A methionine sits on a strand of our target, a YlxR domain-containing protein from Bacillota, in a site rich in lysine and arginine. Our binder is an antibody Fv. Every structure and outcome here comes from computation, not measurement.

The target: MKQKKVPLRKCVASQEMMPKKELIRIVRTPAGEVVIDLTGKKSGRGAYICGKLECFKLAQKTKALDRALKVPVSQEIYEQLARDFISVEEQFLAAKEASDDE

The starting antibody: VH: QVQLVQSGGGVVQPRRSLRLSCAASGFTVSDYNMHWVRQAPGKGLEWVAVIYIFRGKKYYADSVKGRFTVSRDNSKNTLYLQMNSLRAEDTSVYYCAREGVDDDEEEPATLRFDTWGQGTLVTVSS VL: QPVLTQPPSASGSPGQRVTISCSGSSSNFGDIGANWYQQLPGTAPKLLIYSDNKRPSGVPDRFSGSKSGTSASLAISGLQSEDEAVYYCAALDDKHYFEIVFGGGTKLTVL

Structure prediction before any mutation:
């Protein structure tokens, strides 16, 4: 019948294609906030970043979120996003490890 | 403006080595995923290798894995392909290519090469 | 292993419309973005269409792309003699997400 799709997205920082479940969605909400969206259901324009602190640092260096979310993103906001990621990193790494063979 | 200029090709005997160079101008090579694509004479295009922005991760086609190494030198803004243990079937025009940057959630997902070098012929013959 | 199948040749007269097909062997091809490259004789490939139907800056709108099911199509309207080239479709490999698979190429002749 149908094969199950593997939804793919590109990490806007690393530009690496990967399964969506290995990525963290960053959203610009209608209210103008730029936040992590753990559920994938927050309203607004989204972008995906691989769930590693290094990818948040790379995004900051390259202004990847400014480009992807079509809004200026301050260095302060990039730093806050990295801190917010650290607070949820254990949960994300557990999900990613369940999907990796190696 | 944005340009990739290749060098380093030539005629080489089997089991020897050769290094190809791909100099970038108009952009910083380490800000993009960079690829090598080859084309045997009279044949189609074959993807060869990529070096990623992130951690300089490298991936290779099965046909060259273990023999070829992609690398970059950021101080020279240059991409390289080191080709060891060359075989007759490696005879091709080798292109370096820059992967275009995606910046939204749009489907379908794609990898595209928006800038190509002029090509460098490598001939492996006895 | 994934295969993108193109006819080896196509032809048309100046001013006419020609289409070039690209069939994916995997059922997932319909969900993977298809790209098209033009290779003029003696030159490097040039990106013509990406994400099924998008044109980079500088590509005339007489080049268009579409995809339906596991088949992608490149259409060239208002055919010109300088369109004589080899056209390649390409897509992400559905097993190795870092690898690009190319079709075998279609040689377009303008009669």
């Amino acid at each position: 019948m149908k094969q199950k799709k593997v939804p793919l997205r590109k990490c806007v920082a690393s530009q690496e294609m990967m399964p969506k479940k290995e990525l963290i969605r960053i959203v610009r909400t209608p209210a103008g906030e730029v936040v992590i969206d753990l559920t994938g259901k927050k309203s607004g324009r989204g972008a995906y970043i691989c769930g590693k602190l290094e990818c948040f640092k790379l995004a900051q260096k390259t202004k990847a979120l400014d480009r992807a979310l079509k809004v200026p993103v301050s260095q302060e906001i990039y730093e806050q996003l990295a801190r917010d990621f650290i607070s949820v990193e254990e949960q994300f790494l557990a999900a990613k490890e369940a999907s990796d063979d190696e | 403006q944005v340009q990739l200029v290749q060098s380093g090709g030539g005629v080489v005997q089997p089991r020897r080595s050769l290094r190809l160079s791909c100099a970038a101008s108009g952009f910083t090579v380490s800000d993009y995923n960079m690829h090598w694509v080859r084309q045997a004479p009279g044949k189609g295009l074959e993807w060869v290798a990529v070096i990623y922005i992130f951690r300089g991760k490298k991936y290779y086609a099965d046909s060259v894995k273990g023999r070829f190494t992609v690398s970059r030198d950021n101080s020279k803004n240059t991409l390289y392909l080191q080709m060891n243990s060359l075989r007759a079937e490696d005879t091709s025009v080798y292109y370096c290519a820059r992967e275009g940057v995606d910046d939204d959630e749009e489907e379908p997902a794609t990898l595209r090469f928006d800038t190509w070098g002029q090509g460098t012929l490598v001939t492996v013959s006895s | 292993q994934p295969v993108l199948t193109q006819p080896p040749s196509a032809s048309g007269s100046p001013g006419q419309r020609v289409t070039i097909s690209c069939s994916g062997s995997s059922s997932n091809f319909g969900d993977i973005g298809a790209n098209w490259y033009q290779q003029l004789p003696g030159t490097a490939p040039k990106l013509l269409i990406y994400s099924d139907n998008k044109r980079p800056s500088g590509v005339p709108d007489r080049f268009s792309g579409s995809k339906s099911g596991t088949s992608a199509s490149l259409a060239i309207s208002g055919l010109q003699s300088e369109d004589e080239a080899v056209y390649y479709c390409a897509a992400l490999d559905d097993k190795h997400y870092f690898e690009i698979v190319f079709g075998g190429g279609t040689k377009l002749t303008v009669l």

Numbering runs sequentially along each chain. The acidic heavy-chain CDR-H3 meets the target's Lys10, Arg25 and Arg67, while both antibody chains touch that methionine, Met17. Each design is compared with the baseline, the best so far.

We begin in CDR-H3 with heavy-chain p.Glu107Pro/p.Ala109Ile. Glu107 has no steady partner, and Ala109 touches the target's Met17. Predicted affinity increases greatly, and this becomes the baseline. Pro107 rests on target Arg9, Ile109 reaches Lys10 as well as Met17, and heavy-chain Glu106 gains a salt bridge to Arg9. A stiffer loop and fuller packing may both help.

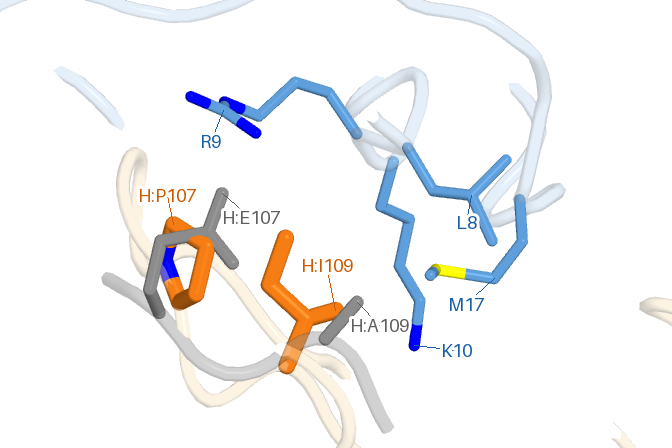
Heavy-chain p.Glu107Pro/p.Ala109Ile near target Arg9, Lys10 and Met17, with old side chains gray, new ones orange and target residues blue. In every panel, a dashed line is a polar contact in that particular model; a bond that most other predictions lack is treated as absent in the text.

Next, heavy-chain p.Tyr52Asp/p.Pro107Asp replaces residues lying against target Glu16 and Arg9, respectively. Predicted affinity decreases sharply, and no reliable complex emerges. Asp52 might repel Glu16, while Asp107 gives up proline's rigidity.

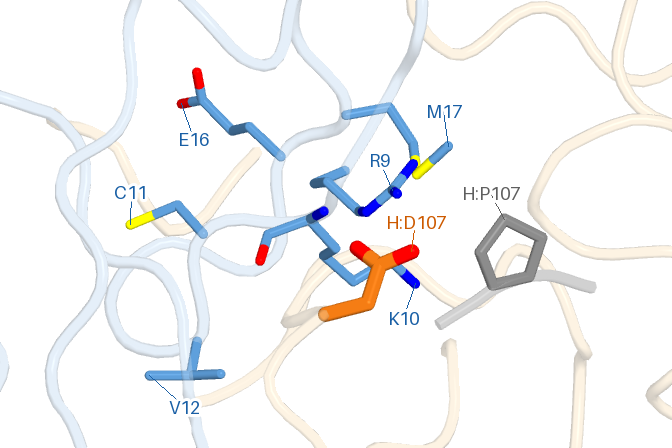
Heavy-chain p.Pro107Asp, overlaid on the earlier pose, near target Arg9 and Lys10.

Heavy-chain p.Gly100Val changes a CDR-H3 residue that only grazes target Gln15. The decrease in predicted affinity is large, and the antibody finds no dependable position. So slight a contact explains little; perhaps the loop needs glycine's backbone freedom.

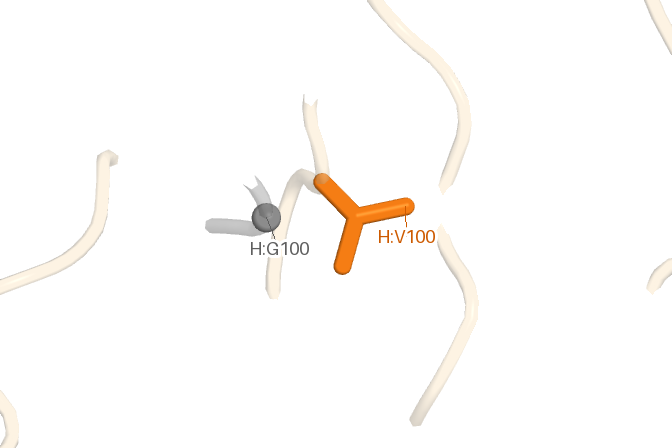
Heavy-chain p.Gly100Val, with no target residue near enough to draw.

Now pair heavy-chain p.Val101Asp with light-chain p.Tyr97Ile. The valine nestles against target Gln15 and Arg67, the tyrosine against Leu8. Predicted affinity decreases steeply, leaving the binding geometry uncertain. Either change could disrupt nonpolar packing.

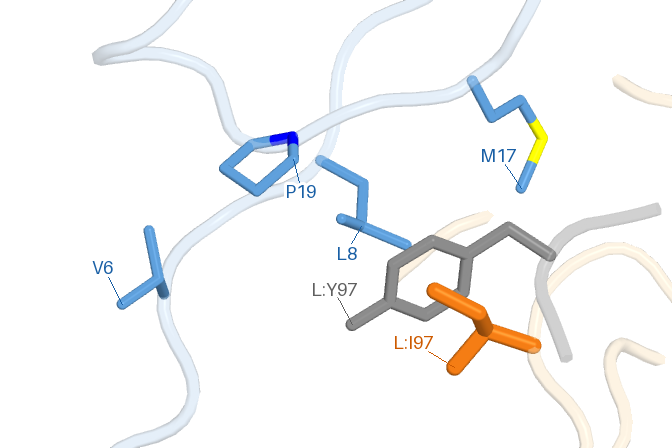
Light-chain p.Tyr97Ile beside target Leu8, Met17 and Pro19.

In heavy-chain p.Glu99Asp/p.Asp103Val, both original residues form salt bridges: Glu99 with target Lys10, and Asp103 with Arg67, while also touching Ala68. We see a large decrease in predicted affinity and no trustworthy pose. Shortening one acid and removing the other may weaken the hold on this basic surface.

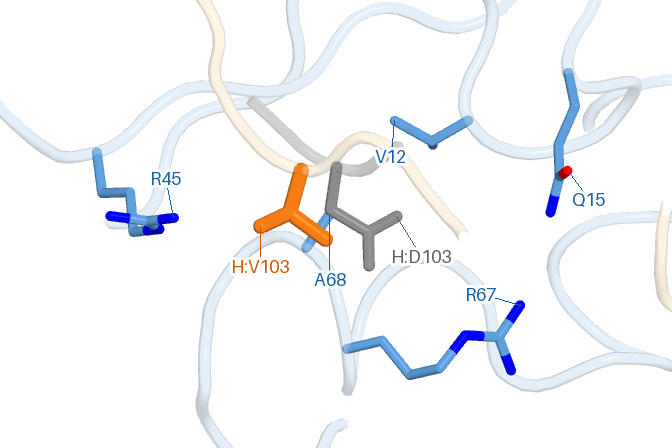
Heavy-chain p.Asp103Val near target Arg67 and Ala68.

Over in CDR-H2, heavy-chain p.Phe54Trp comes with light-chain p.Ser27Asp. The phenylalanine sits against target Ser14, Glu54 and Cys55; the serine just brushes Lys5. Predicted affinity decreases greatly, with no convincing complex. Tryptophan may be too bulky, though the aspartate could also be responsible.

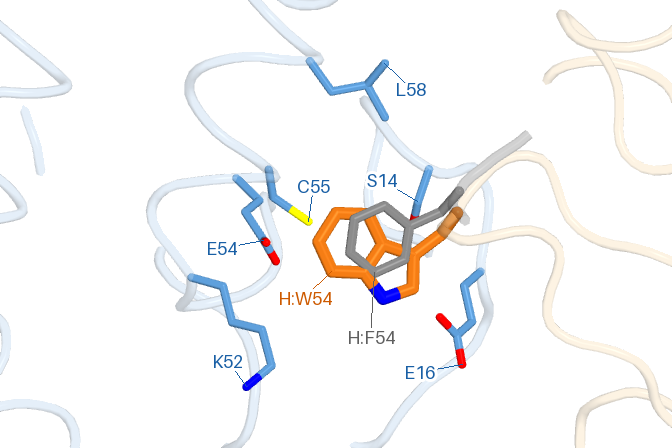
Heavy-chain p.Phe54Trp near target Ser14, Glu54 and Cys55.

Heavy-chain p.Phe54Tyr/p.Lys57Tyr alters that same ring and a lysine that pairs with target Glu16. Here predicted affinity decreases heavily, and the pose is unresolved. Tyrosine cannot replace the lysine's charge, and the added hydroxyl at position 54 may fit poorly.

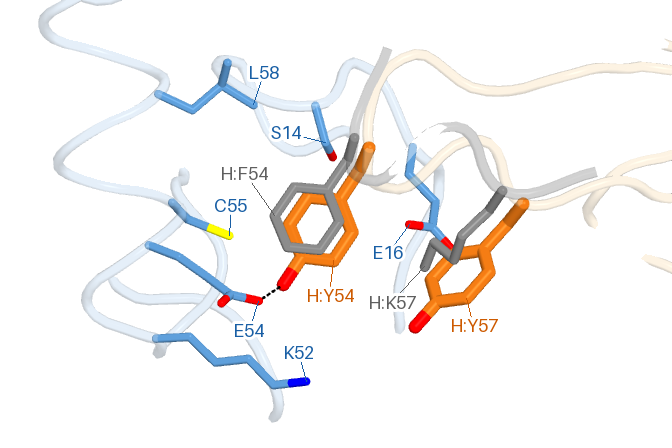
Heavy-chain p.Phe54Tyr/p.Lys57Tyr near target Ser14, Glu16 and Glu54.

Consider heavy-chain p.Ile53Phe/p.Glu105Asp. Ile53 touches target Leu58. Glu105 forms a salt bridge with Arg25, hydrogen-bonds to Arg9 and Gly46, and lies against Tyr48. Predicted affinity decreases. Phe53 adds contact with target Ser14, but Asp105 pairs with Arg45 instead of Arg25 and loses those hydrogen bonds. Heavy-chain Asp103 gains a bridge to target Lys70, while bonds to Ser14, Gln15 and Arg9 disappear elsewhere. Aspartate may be too short for glutamate's network.

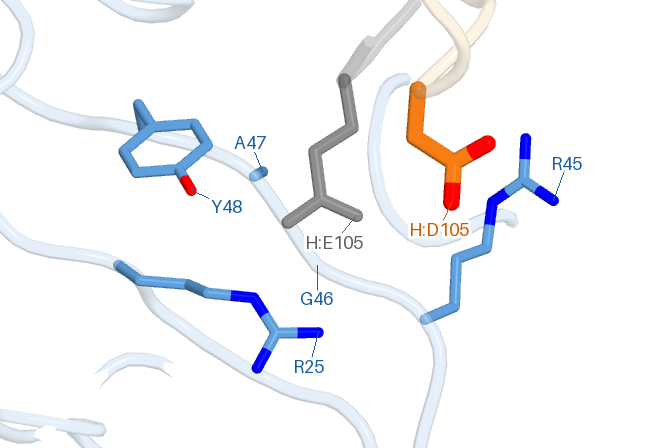
Heavy-chain p.Glu105Asp among target Arg25, Arg45, Gly46 and Tyr48.

With heavy-chain p.Phe54Tyr/p.Asp103Pro, we change the ring beside target Ser14 and the acid paired with Arg67. A large decrease in predicted affinity follows, without a credible pose. Proline removes the charge and constrains the backbone, but its effect cannot be separated from tyrosine's.

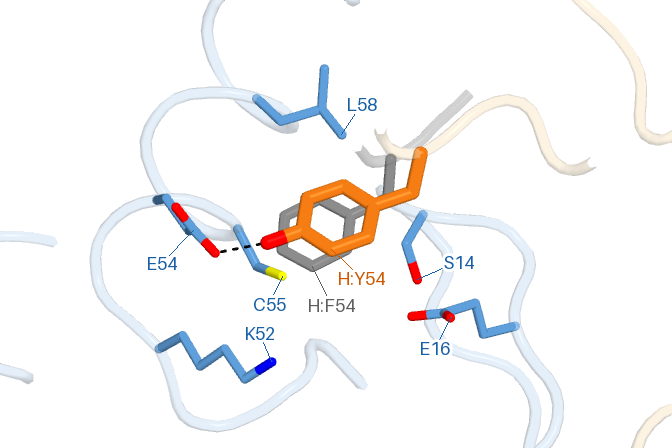
Heavy-chain p.Phe54Tyr near target Ser14, Glu54 and Cys55.

Heavy-chain p.Phe54Met alone replaces the ring that meets target Ser14, Glu54 and Cys55. Predicted affinity is essentially unchanged, so the baseline stays. Methionine keeps all those partners and adds Leu58, suggesting that aromaticity is dispensable here.

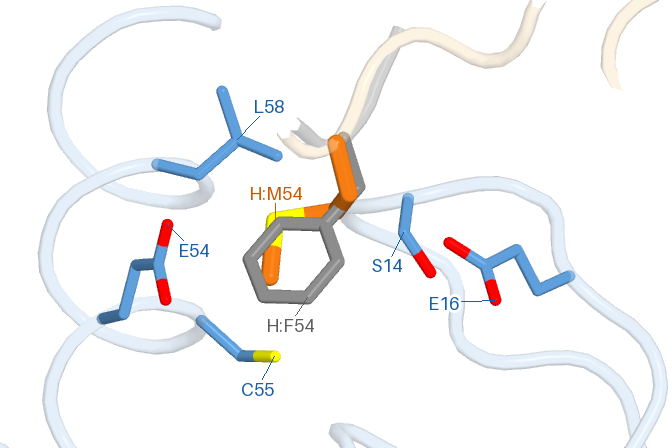
Heavy-chain p.Phe54Met beside target Ser14, Glu54, Cys55 and Leu58.

Heavy-chain p.Ile109Asp puts an acid where isoleucine covers target Lys10 and Met17. Predicted affinity decreases sharply. Asp109 hydrogen-bonds to the Lys10 backbone and still touches Met17, but forms no salt bridge. Heavy-chain Asp103 trades its Arg67 bridge for Lys70, and hydrogen bonds to target Ser14 and Gln15 vanish. Burying a charge against methionine is probably costly, even with a lysine nearby.

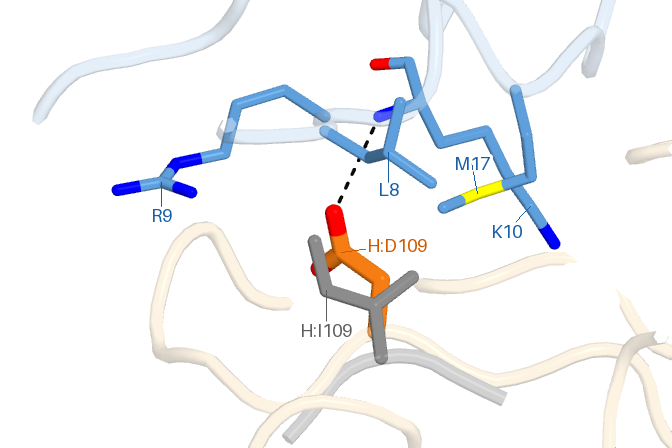
Heavy-chain p.Ile109Asp beside target Lys10 and Met17.

Heavy-chain p.Phe54Gly with light-chain p.Ser27Gly removes the ring at target Ser14, Glu54 and Cys55, and the serine skimming Lys5. The result is a steep decrease in predicted affinity. The glycines hardly reach target Leu58 and Lys5, respectively, and heavy-chain salt bridges to Arg9 and Arg67 are lost, though one to Lys70 appears. Missing bulk at position 54 is a plausible cause.

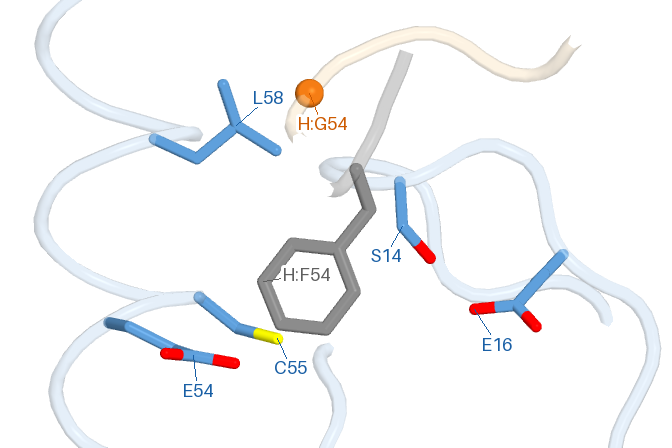
Heavy-chain p.Phe54Gly near target Ser14, Glu54 and Leu58.

Heavy-chain p.Phe54Ala/p.Ile109Asp changes the residues facing target Ser14 and Met17, respectively. Predicted affinity decreases greatly, and no firm pose is found. Asp109 was already very damaging alone, so we learn little about alanine.

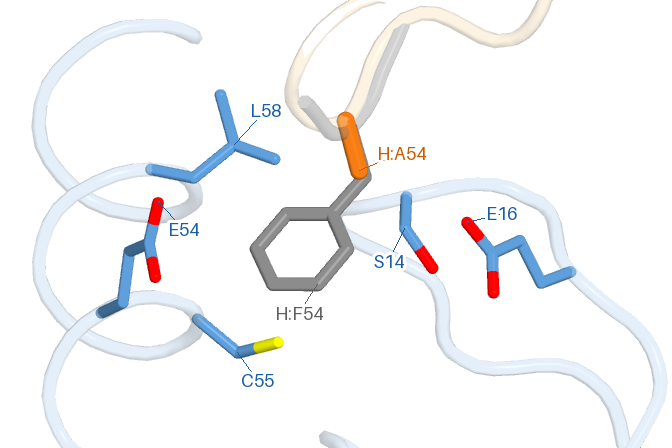
Heavy-chain p.Phe54Ala, overlaid on the earlier pose, near target Ser14 and Glu54.

Heavy-chain p.Phe54Leu again replaces the ring against target Ser14, Glu54 and Cys55. Predicted affinity increases, and we carry leucine into the baseline. It keeps Ser14 and Glu54 and exchanges Cys55 for Leu58. Methionine also reached Leu58 without benefit, so leucine's compact, branched shape may be the difference.

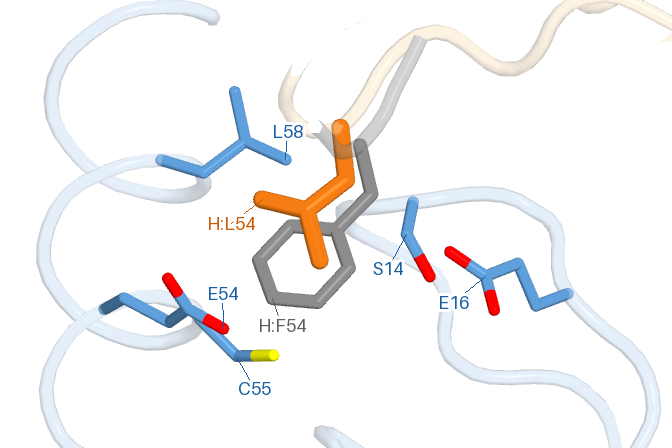
Heavy-chain p.Phe54Leu beside target Ser14, Glu54 and Leu58.

Now combine heavy-chain p.Glu99Gln with light-chain p.Leu92Phe. The glutamate pairs with target Lys10, and the leucine touches Met17. Predicted affinity increases, and both changes join the baseline. Gln99 hydrogen-bonds to the target's Gln15 backbone, while heavy-chain Asp102 takes up the Lys10 salt bridge. Phe92 spans target Leu8 and Met17, and heavy-chain Leu111 also meets Met17. Less crowding of acids and broader nonpolar cover may both contribute.

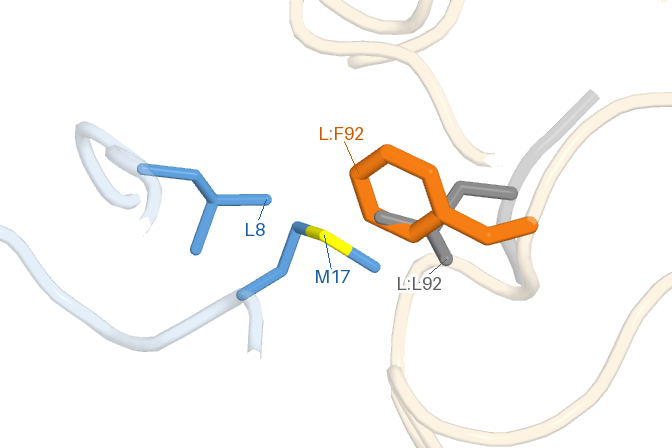
Light-chain p.Leu92Phe beside target Leu8 and Met17.

Our best design therefore carries heavy-chain p.Phe54Leu/p.Glu99Gln/p.Glu107Pro/p.Ala109Ile and light-chain p.Leu92Phe. Its modelled interface is confident, and its predicted affinity is far above the start.

Its sequence: VH: QVQLVQSGGGVVQPRRSLRLSCAASGFTVSDYNMHWVRQAPGKGLEWVAVIYILRGKKYYADSVKGRFTVSRDNSKNTLYLQMNSLRAEDTSVYYCARQGVDDDEEPPITLRFDTWGQGTLVTVSS VL: QPVLTQPPSASGSPGQRVTISCSGSSSNFGDIGANWYQQLPGTAPKLLIYSDNKRPSGVPDRFSGSKSGTSASLAISGLQSEDEAVYYCAAFDDKHYFEIVFGGGTKLTVL

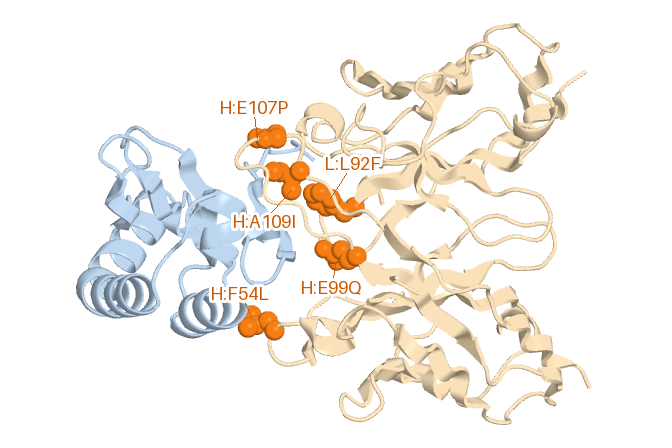
The final complex, target pale blue and binder pale orange, with side chains that differ from the start as orange spheres.

So what does this target want? The predictions favor nonpolar cover over its Leu8 and Met17, from heavy-chain Ile109 and light-chain Phe92 and Tyr97, and a medium-sized aliphatic residue, preferably leucine, at heavy-chain 54. They favor well-placed charges: heavy-chain Asp102, Asp103, Glu105 and Glu106 opposite target Lys10, Arg67, Arg25 and Arg9, and heavy-chain Arg55 and Lys57 opposite target Glu54 and Glu16. In CDR-H3, they favor neutral Gln99, flexible Gly100 and rigid Pro107.

They disfavor an acid at heavy-chain 109 and valine at 100. On the weaker evidence of paired changes, they also disfavor larger rings or glycine at heavy-chain 54, a shorter acid at 105, losing the charge at 57 or 103, and putting acids in place of residues that pack, however basic the target looks.